User: The target is an AMP-binding enzyme C-terminal domain-containing protein from Obtectomera.

Target sequence: MKHPGVLQVAVTGIPDRECGDLVVACVVPKPGCSPTAQEIKNLVKDSLTDSKQLRGGVIFLKELPTTSTSKINRQKLKEMVLDLPRE

Starting minibinder: PSELELRLESLRNALEKEDDPLFGLTFGILARIALREAGYSKNSPETKRRGAEGEAIYDRMAARNQ

Predicted structure:
């Protein structure tokens, strides 16, 4: 497999009635790269327990939302995850 | 320390400054990506160690949330 072509990642949870929070990876690709959701899921599959898998899916973003202090804006990130299609 | 090790330590420190209970999982994913870009295989001891480090951070933070 060639390089995954990922610039940044953030992880968040979304509520699920059956399983509690599902883990979602929010991925910013490197310019000119097109990583797939399956490639991201495979990165975690061999190293994390089943409860920590990306069962909420993967979302691709042009950039992660940040606060004025350059931290990731977790509230905005959750809003984006709920409003965007997950793979 | 190699440039790769310095990058990974810098990444962990930056992520730790986030108020994110899931930062261990984020670090584990990003560390594995960086190692793959540097030519390490997915089964290399370095790759496995960094993934385990991320999971341990996550477990430690989840326990504190109790």
């Amino acid at each position: 497999m060639k390089h995954p072509g990922v610039l940044q990642v953030a992880v968040t949870g979304i509520p699920d009635r059956e399983c509690g929070d599902l883990v979602v990876a929010c991925v910013v690709p490197k310019p000119g790269c097109s990583p797939t959701a399956q490639e991201i899921k495979n990165l975690v599959k061999d190293s994390l327990t089943d409860s920590k898998q990306l069962r909420g899916g993967v979302i691709f973003l042009k950039e992660l939302p940040t606060t004025s202090t350059s931290k990731i804006n977790r509230q905005k990130l959750k809003e984006m995850v709920l409003d965007l299609p997950r793979e | 320390p190699s440039e790769l090790e310095l990058r990974l330590e810098s990444l962990r420190n930056a992520l730790e400054k986030e108020d994110d209970p899931l930062f261990g999982l984020t670090f584990g994913i990003l560390a594995r990506i960086a190692l793959r870009e540097a030519g390490y295989s997915k089964n290399s001891p370095e790759t496995k160690r960094r993934g385990a480090e991320g999971e341990a951070i996550y477990d430690r933070m989840a326990a504190r949330n109790q």

Reply: Every structure and outcome here comes from computation, and none has been confirmed by experiment.

User: With the starting design as the reference, what does the binder substitution F23A do?

Reply: F23A is predicted to be neutral. Neither phenylalanine nor alanine at this helix 2 position keeps a steady contact with the target, so the ring appears dispensable. The reference stays as it is.

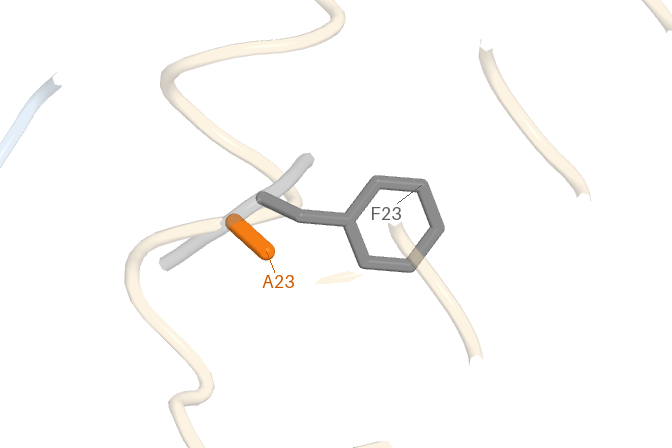
F23A is shown with no target residue near enough to draw, in the close-up colours of gray for the old side chain, orange for the new and blue for the target. Each close-up shows one of several predicted models, with close polar atoms joined by dashes; some don't hold up in repeat predictions, and the text doesn't count them.

User: What about T26V, in the same helix?

Reply: T26V is computed to be unfavorable and is dropped. T26 hydrogen bonds to the backbone of target V11, while the valine candidate cannot be placed reliably on the target. Valine has nearly threonine's shape but no hydroxyl, which suggests that the hydrogen bond matters.

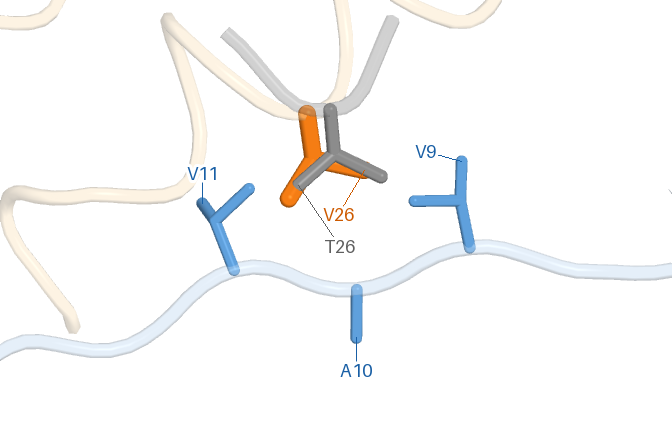
T26V is shown beside target V9, A10 and V11.

User: How does E18L fare, in the loop before helix 2?

Reply: It is predicted to be deleterious, so E18 stays. The glutamate only grazes target K71, I72 and R74, yet with leucine the binding arrangement becomes uncertain. A hydrophobic side chain may be a poor match for this positively charged patch.

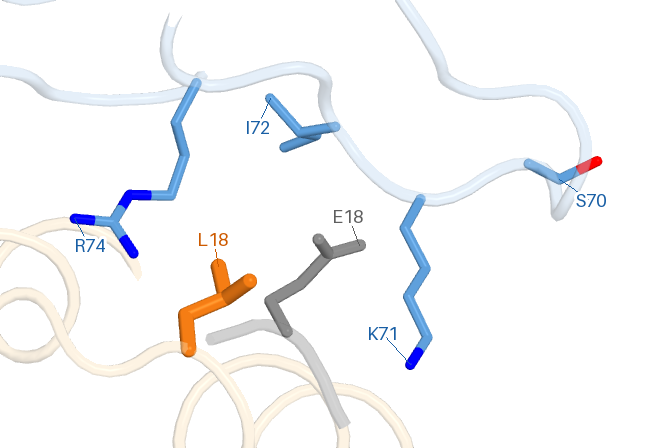
E18L appears with target S70, K71, I72 and R74.

User: And Y58F, in helix 3?

Reply: This substitution is predicted to be neutral and is not kept. Both rings rest against target K52, so the tyrosine hydroxyl seems to add little.

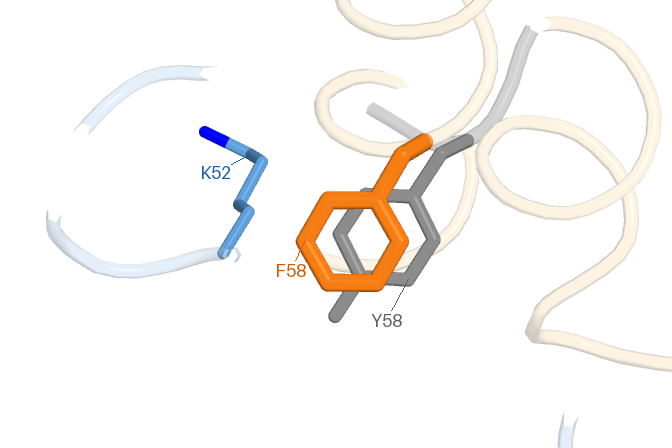
Y58F is drawn next to target K52.

User: What happens with D20Q, back in the loop?

Reply: D20Q is computed to be unfavorable, and the reference is unchanged. D20 lies against target R74 and forms a salt bridge with it, whereas the glutamine candidate has no dependable modelled position. Loss of the negative charge is a plausible cause, though the side chain also grows longer.

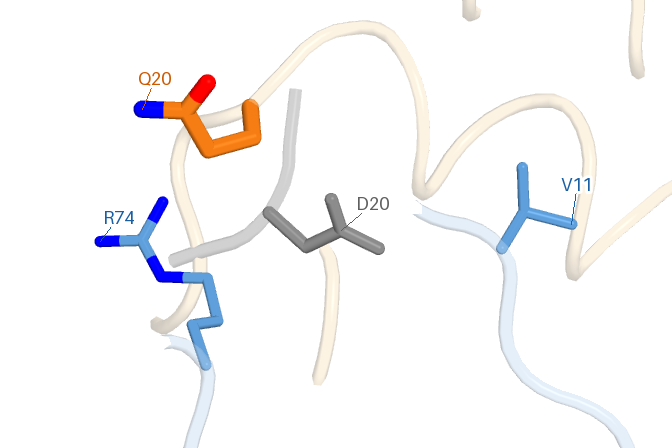
D20Q is shown with target V11 and R74.

User: What if L25V and T26I are made together in helix 2?

Reply: The pair is predicted to be deleterious and is set aside. In the reference, L25 sits against target V11, V23 and K52, and T26 bonds to the backbone of V11. The candidate shortens the first side chain and strips the hydroxyl from the second, and its placement is unresolved. That echoes T26V, but the two effects cannot be separated.

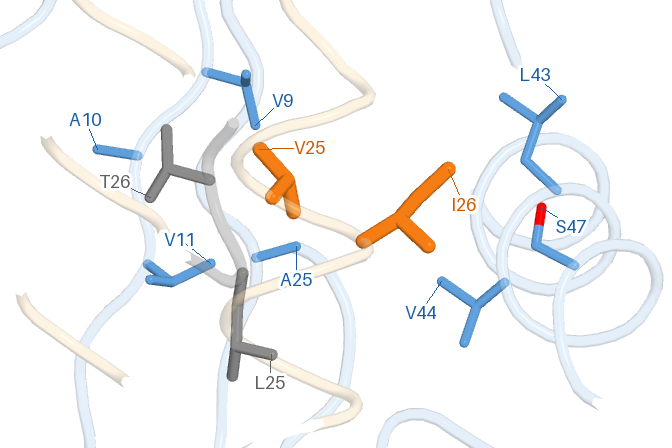
L25V and T26I appear among target V9, A10, V11, A25, L43, V44 and S47.

User: How about E55Y with D59F, in helix 3?

Reply: Together they are computed to be unfavorable, and neither is kept. E55 and D59 both form salt bridges with target K52, and E55 also nestles against target L48 and T49. With aromatic rings in their place, no convincing complex emerges. Lost charge, added bulk or both could be responsible.

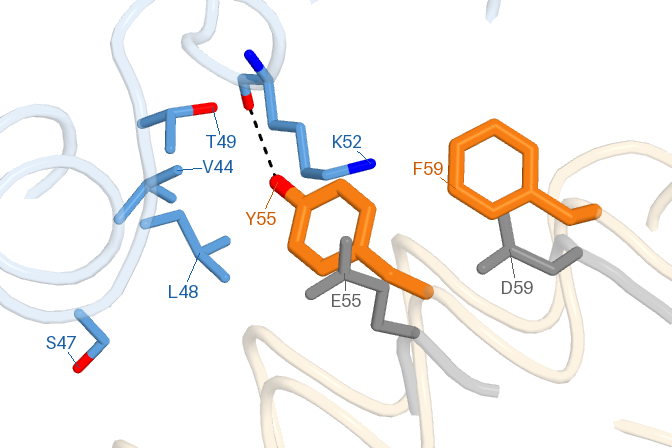
E55Y and D59F are drawn with target V44, S47, L48, T49 and K52.

User: What does E18Q do?

Reply: E18Q is predicted to be neutral, with some doubt because the candidate's placement is uncertain. Whether glutamine keeps the faint contacts with target K71, I72 and R74 is therefore unknown. Set beside E18L, it hints that polarity matters more than charge here. The reference keeps E18.

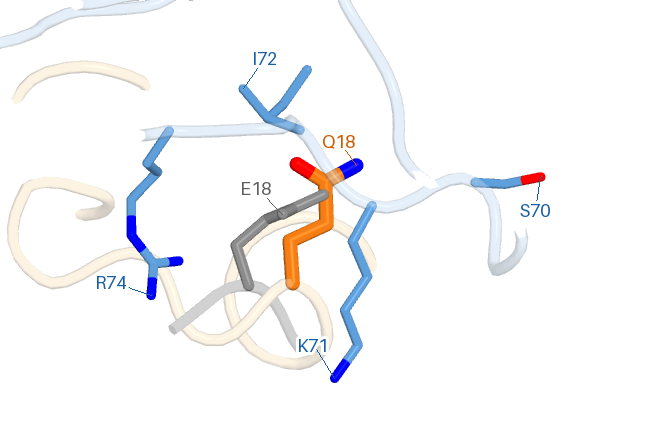
E18Q is shown near target S70, K71, I72 and R74.

User: And E55F by itself?

Reply: This candidate is computed to be unfavorable and is discarded. Phenylalanine cannot reproduce the salt bridge from E55 to target K52, and its ring may fit poorly beside target L48 and T49. There is no trustworthy structure to confirm either explanation.

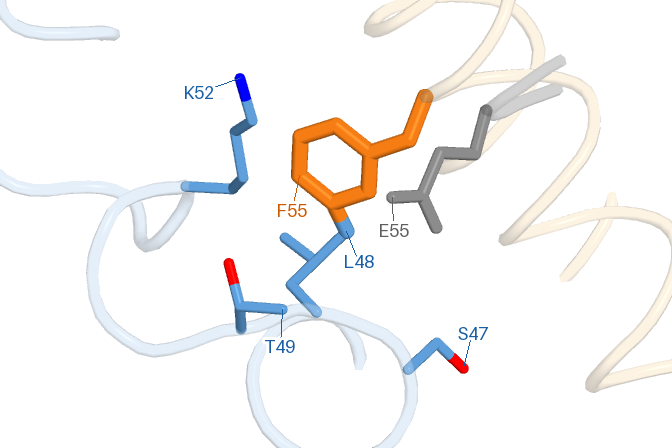
E55F appears beside target S47, L48, T49 and K52.

User: What comes of reversing a charge in helix 2 with E37R?

Reply: The reversal is predicted to be neutral and is not carried forward. E37 touches target H3 and forms a salt bridge with target K30. Arginine keeps the H3 contact and adds a hydrogen bond to the backbone of target V6, but brings a like charge near K30. The gain and the cost may cancel.

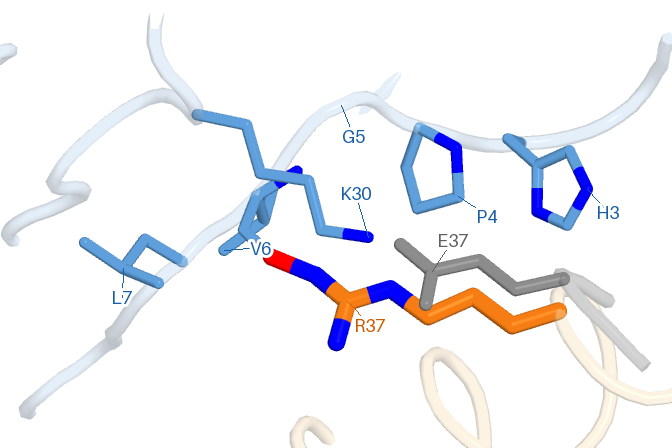
E37R is drawn with target H3, P4, G5, V6, L7 and K30.

User: What about F23A combined with L30R, both in helix 2?

Reply: This combination is predicted to be beneficial and becomes the reference. Binder position 23 still has no steady target contact. R30 keeps the contact that leucine had with target V9 and also hydrogen bonds to its backbone. Since F23A alone is neutral, L30R is the likelier source of the gain, although it is only seen alongside A23.

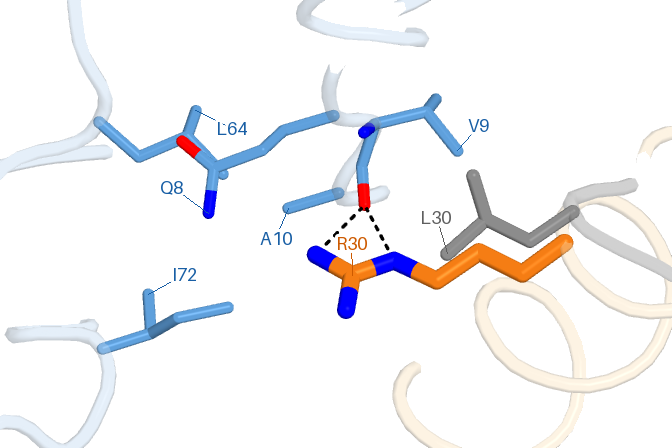
L30R is shown with target Q8, V9, A10, L64 and I72.

User: Starting from that reference, what does R30A do?

Reply: R30A is computed to be neutral, so R30 remains. Alanine loses the backbone hydrogen bond and hardly reaches target V9. That bond thus seems unnecessary, and the contacts do not fully explain the preceding gain. Removing leucine may matter as much as adding arginine.

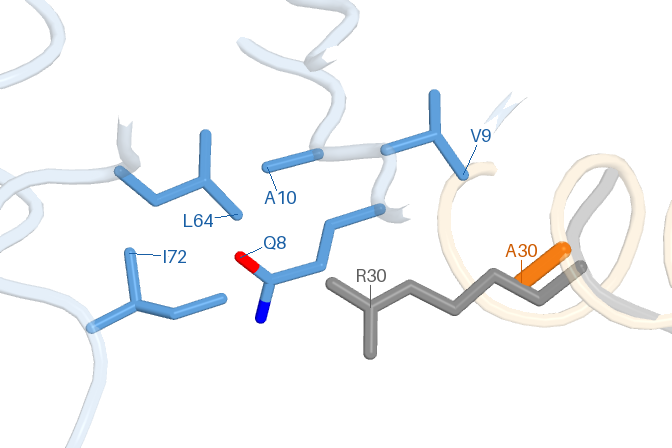
R30A appears with target Q8, V9, A10, L64 and I72.

User: How do G51Q and E55L fare together in helix 3?

Reply: They are predicted to be neutral and are not adopted. G51 only brushes target S47 and L48, while Q51 settles against S47. L55 still contacts target T49 and K52, but lacks the glutamate's contact with L48 and the hydrogen bonds it now makes to T49.

Elsewhere, binder I29 gains target L48, binder R32 loses its hold on target L43, and the bridge from binder D59 to K52 disappears. New packing may offset these losses, so a charge at position 55 does not look essential in this combination.

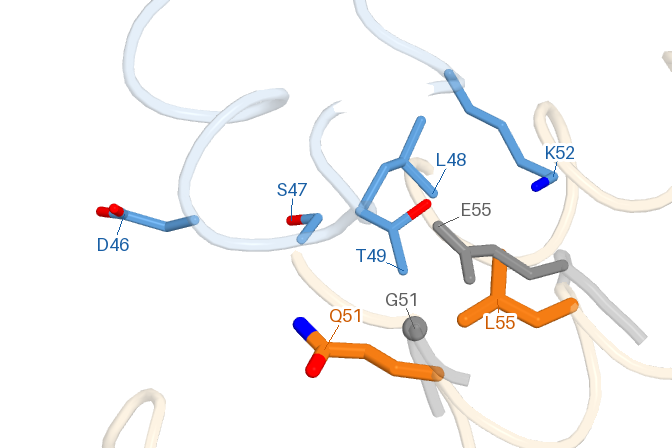
G51Q and E55L are drawn with target D46, S47, L48, T49 and K52.

User: What about G28A, in helix 2?

Reply: G28A is computed to be favorable and joins the reference. Glycine has no lasting target contact, whereas the alanine methyl group meets target L48. Binder R32 also shifts, giving up target S47 and a hydrogen bond to the backbone of target L43 for a salt bridge with target D46. Binder R36 gains a hydrogen bond to the backbone of target K2. The methyl probably fills a small hydrophobic gap, and alanine may also steady the helix.

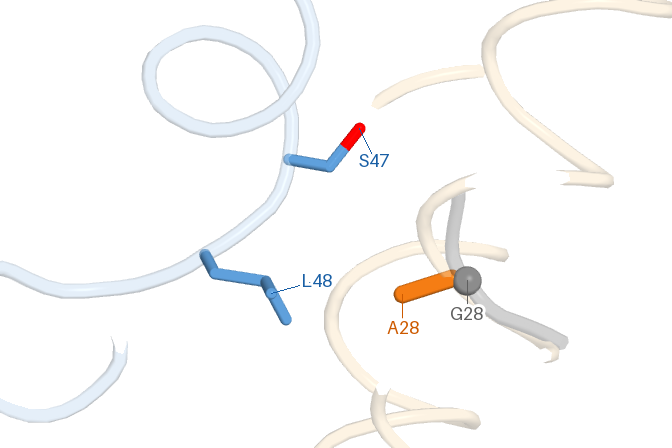
G28A is shown beside target S47 and L48.

User: And I29H, next door?

Reply: I29H is predicted to be strongly deleterious and is rejected. I29 lies against target V9 and V44, and with histidine the binder finds no reliable position. A polar, flat ring is probably ill suited to the surface formed by these valines.

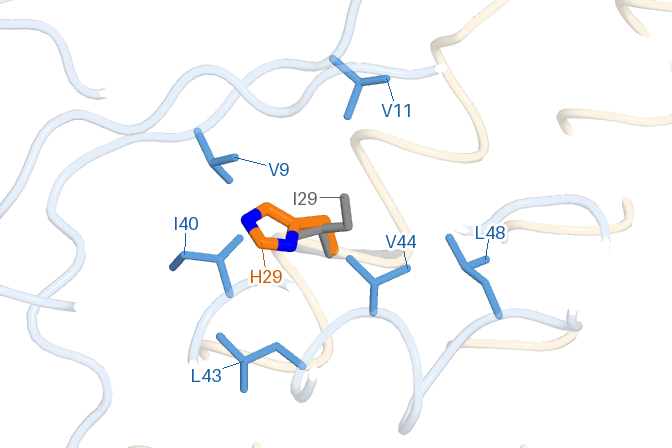
The I29H candidate is laid onto the earlier design's pose, among target V9, V11, I40, L43, V44 and L48.

User: What does L22Q do, in the loop?

Reply: It is predicted to be neutral, and L22 stays. Glutamine contacts target V11 and T12 just as leucine does, so this position seems to tolerate a polar side chain of similar size.

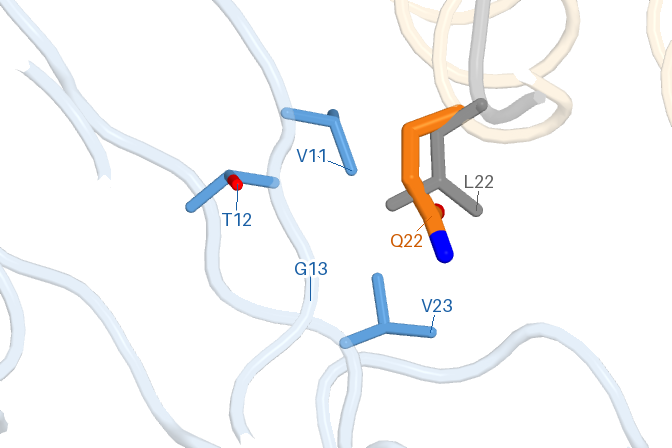
L22Q appears with target V11, T12, G13 and V23.

User: How about R36Q, in helix 2?

Reply: The effect of R36Q is computed to be neutral, leaving the reference unchanged. Glutamine preserves the hydrogen bond to the backbone of target K2 and adds contacts with target M1 and P4, while binder R32 packs less closely with target D46. A positive charge appears optional here.

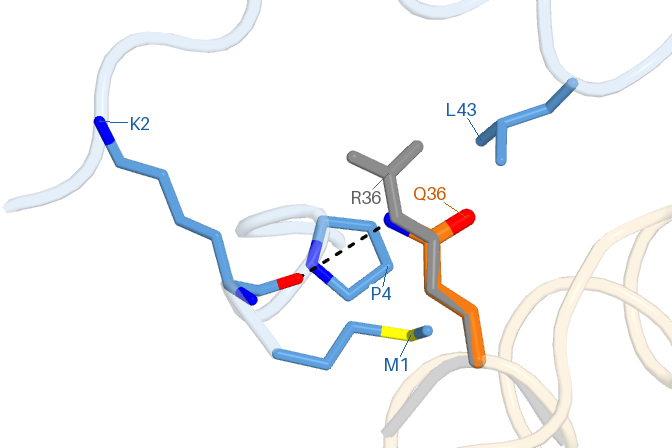
R36Q is drawn with target M1, K2, P4 and L43.

User: And R32N, one turn earlier?

Reply: R32N is predicted to be neutral and is not retained. Asparagine keeps the contact with target L43 but loses the packing and salt bridge with target D46. Binder R36 takes over that bridge and releases the backbone of target K2, while binder L25 loses target L48. The neighbouring arginine may be compensating.

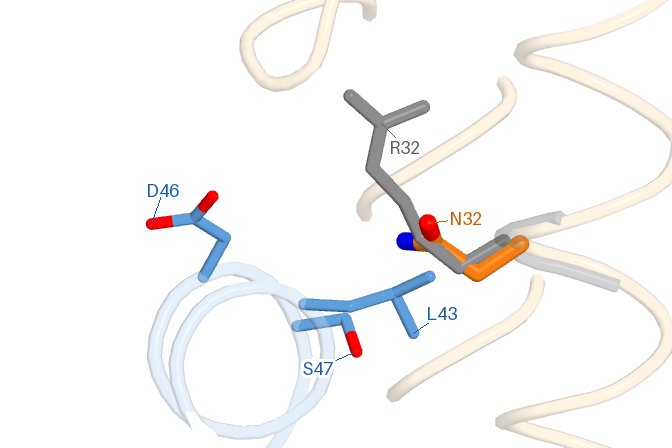
R32N is shown near target L43, D46 and S47.

User: What happens with K17P, in the loop before helix 2?

Reply: K17P is predicted to be beneficial and enters the reference. Neither lysine nor proline makes a steady contact with the target. However, binder E16 gains salt bridges with target K71 and R74, while binder L25 loses its contact with target V11. The effect is probably indirect: proline may restrain the loop so that E16 faces the basic patch, and removing a positive charge may also help.

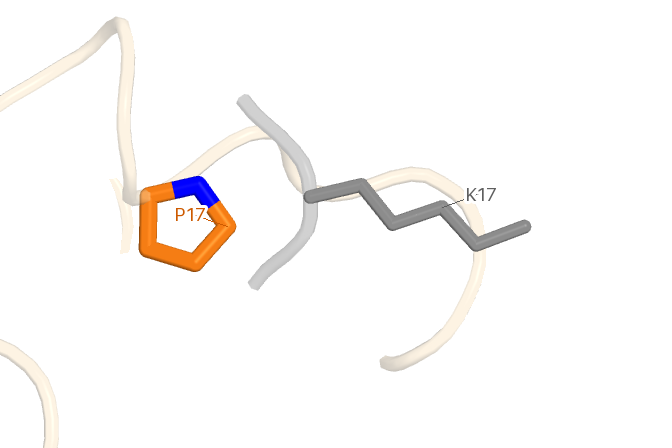
K17P is shown with the old binder laid onto the new pose and no target residue close enough to draw.

User: Which design comes out best overall?

Reply: The one carrying K17P, F23A, G28A and L30R. It is computed to be far more favorable than the start, and its interface is modelled with confidence.

Final sequence: PSELELRLESLRNALEPEDDPLAGLTFAIRARIALREAGYSKNSPETKRRGAEGEAIYDRMAARNQ

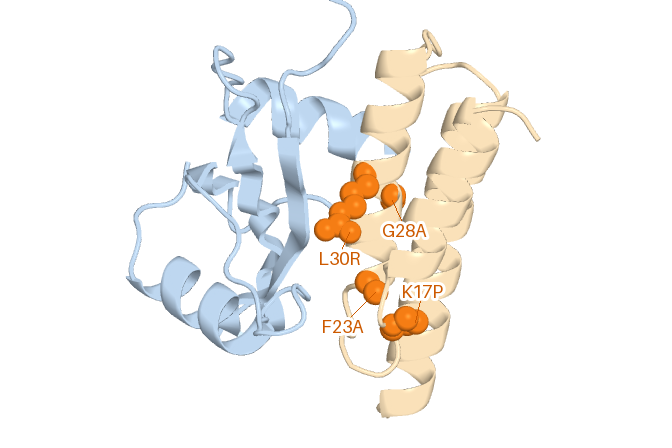
The whole final complex is shown with the target pale blue, the binder pale orange and the side chains that differ from the start as orange spheres.

User: What does this target want from a binder?

Reply: The predictions favor a helix with aliphatic side chains against the target's hydrophobic surface. Binder I29 meets target V9 and V44, and a small methyl at binder position 28 meets target L48. Around them, binder L25 covers target V23, L48 and K52, and binder I33, never varied, covers target P4, V6 and L43. Within this face, binder T26 supplies a hydroxyl that appears important for bonding to the backbone of target V11.

At the edges, they favor acidic residues facing the target's basic ones: binder E16 and D20 near target K71 and R74, apparently helped by proline at 17, and binder E55 and D59 near target K52, though E55L is tolerated alongside G51Q. Binder R30 reaches the backbone of target V9, but alanine does about as well. Binder positions 22, 23, 32, 36, 37 and 58 also accept the substitutions tried.

The predictions argue most strongly against histidine at binder position 29. They also disfavor removing the hydroxyl at 26, exchanging D20 for glutamine, placing leucine at 18 and putting an aromatic ring at 55.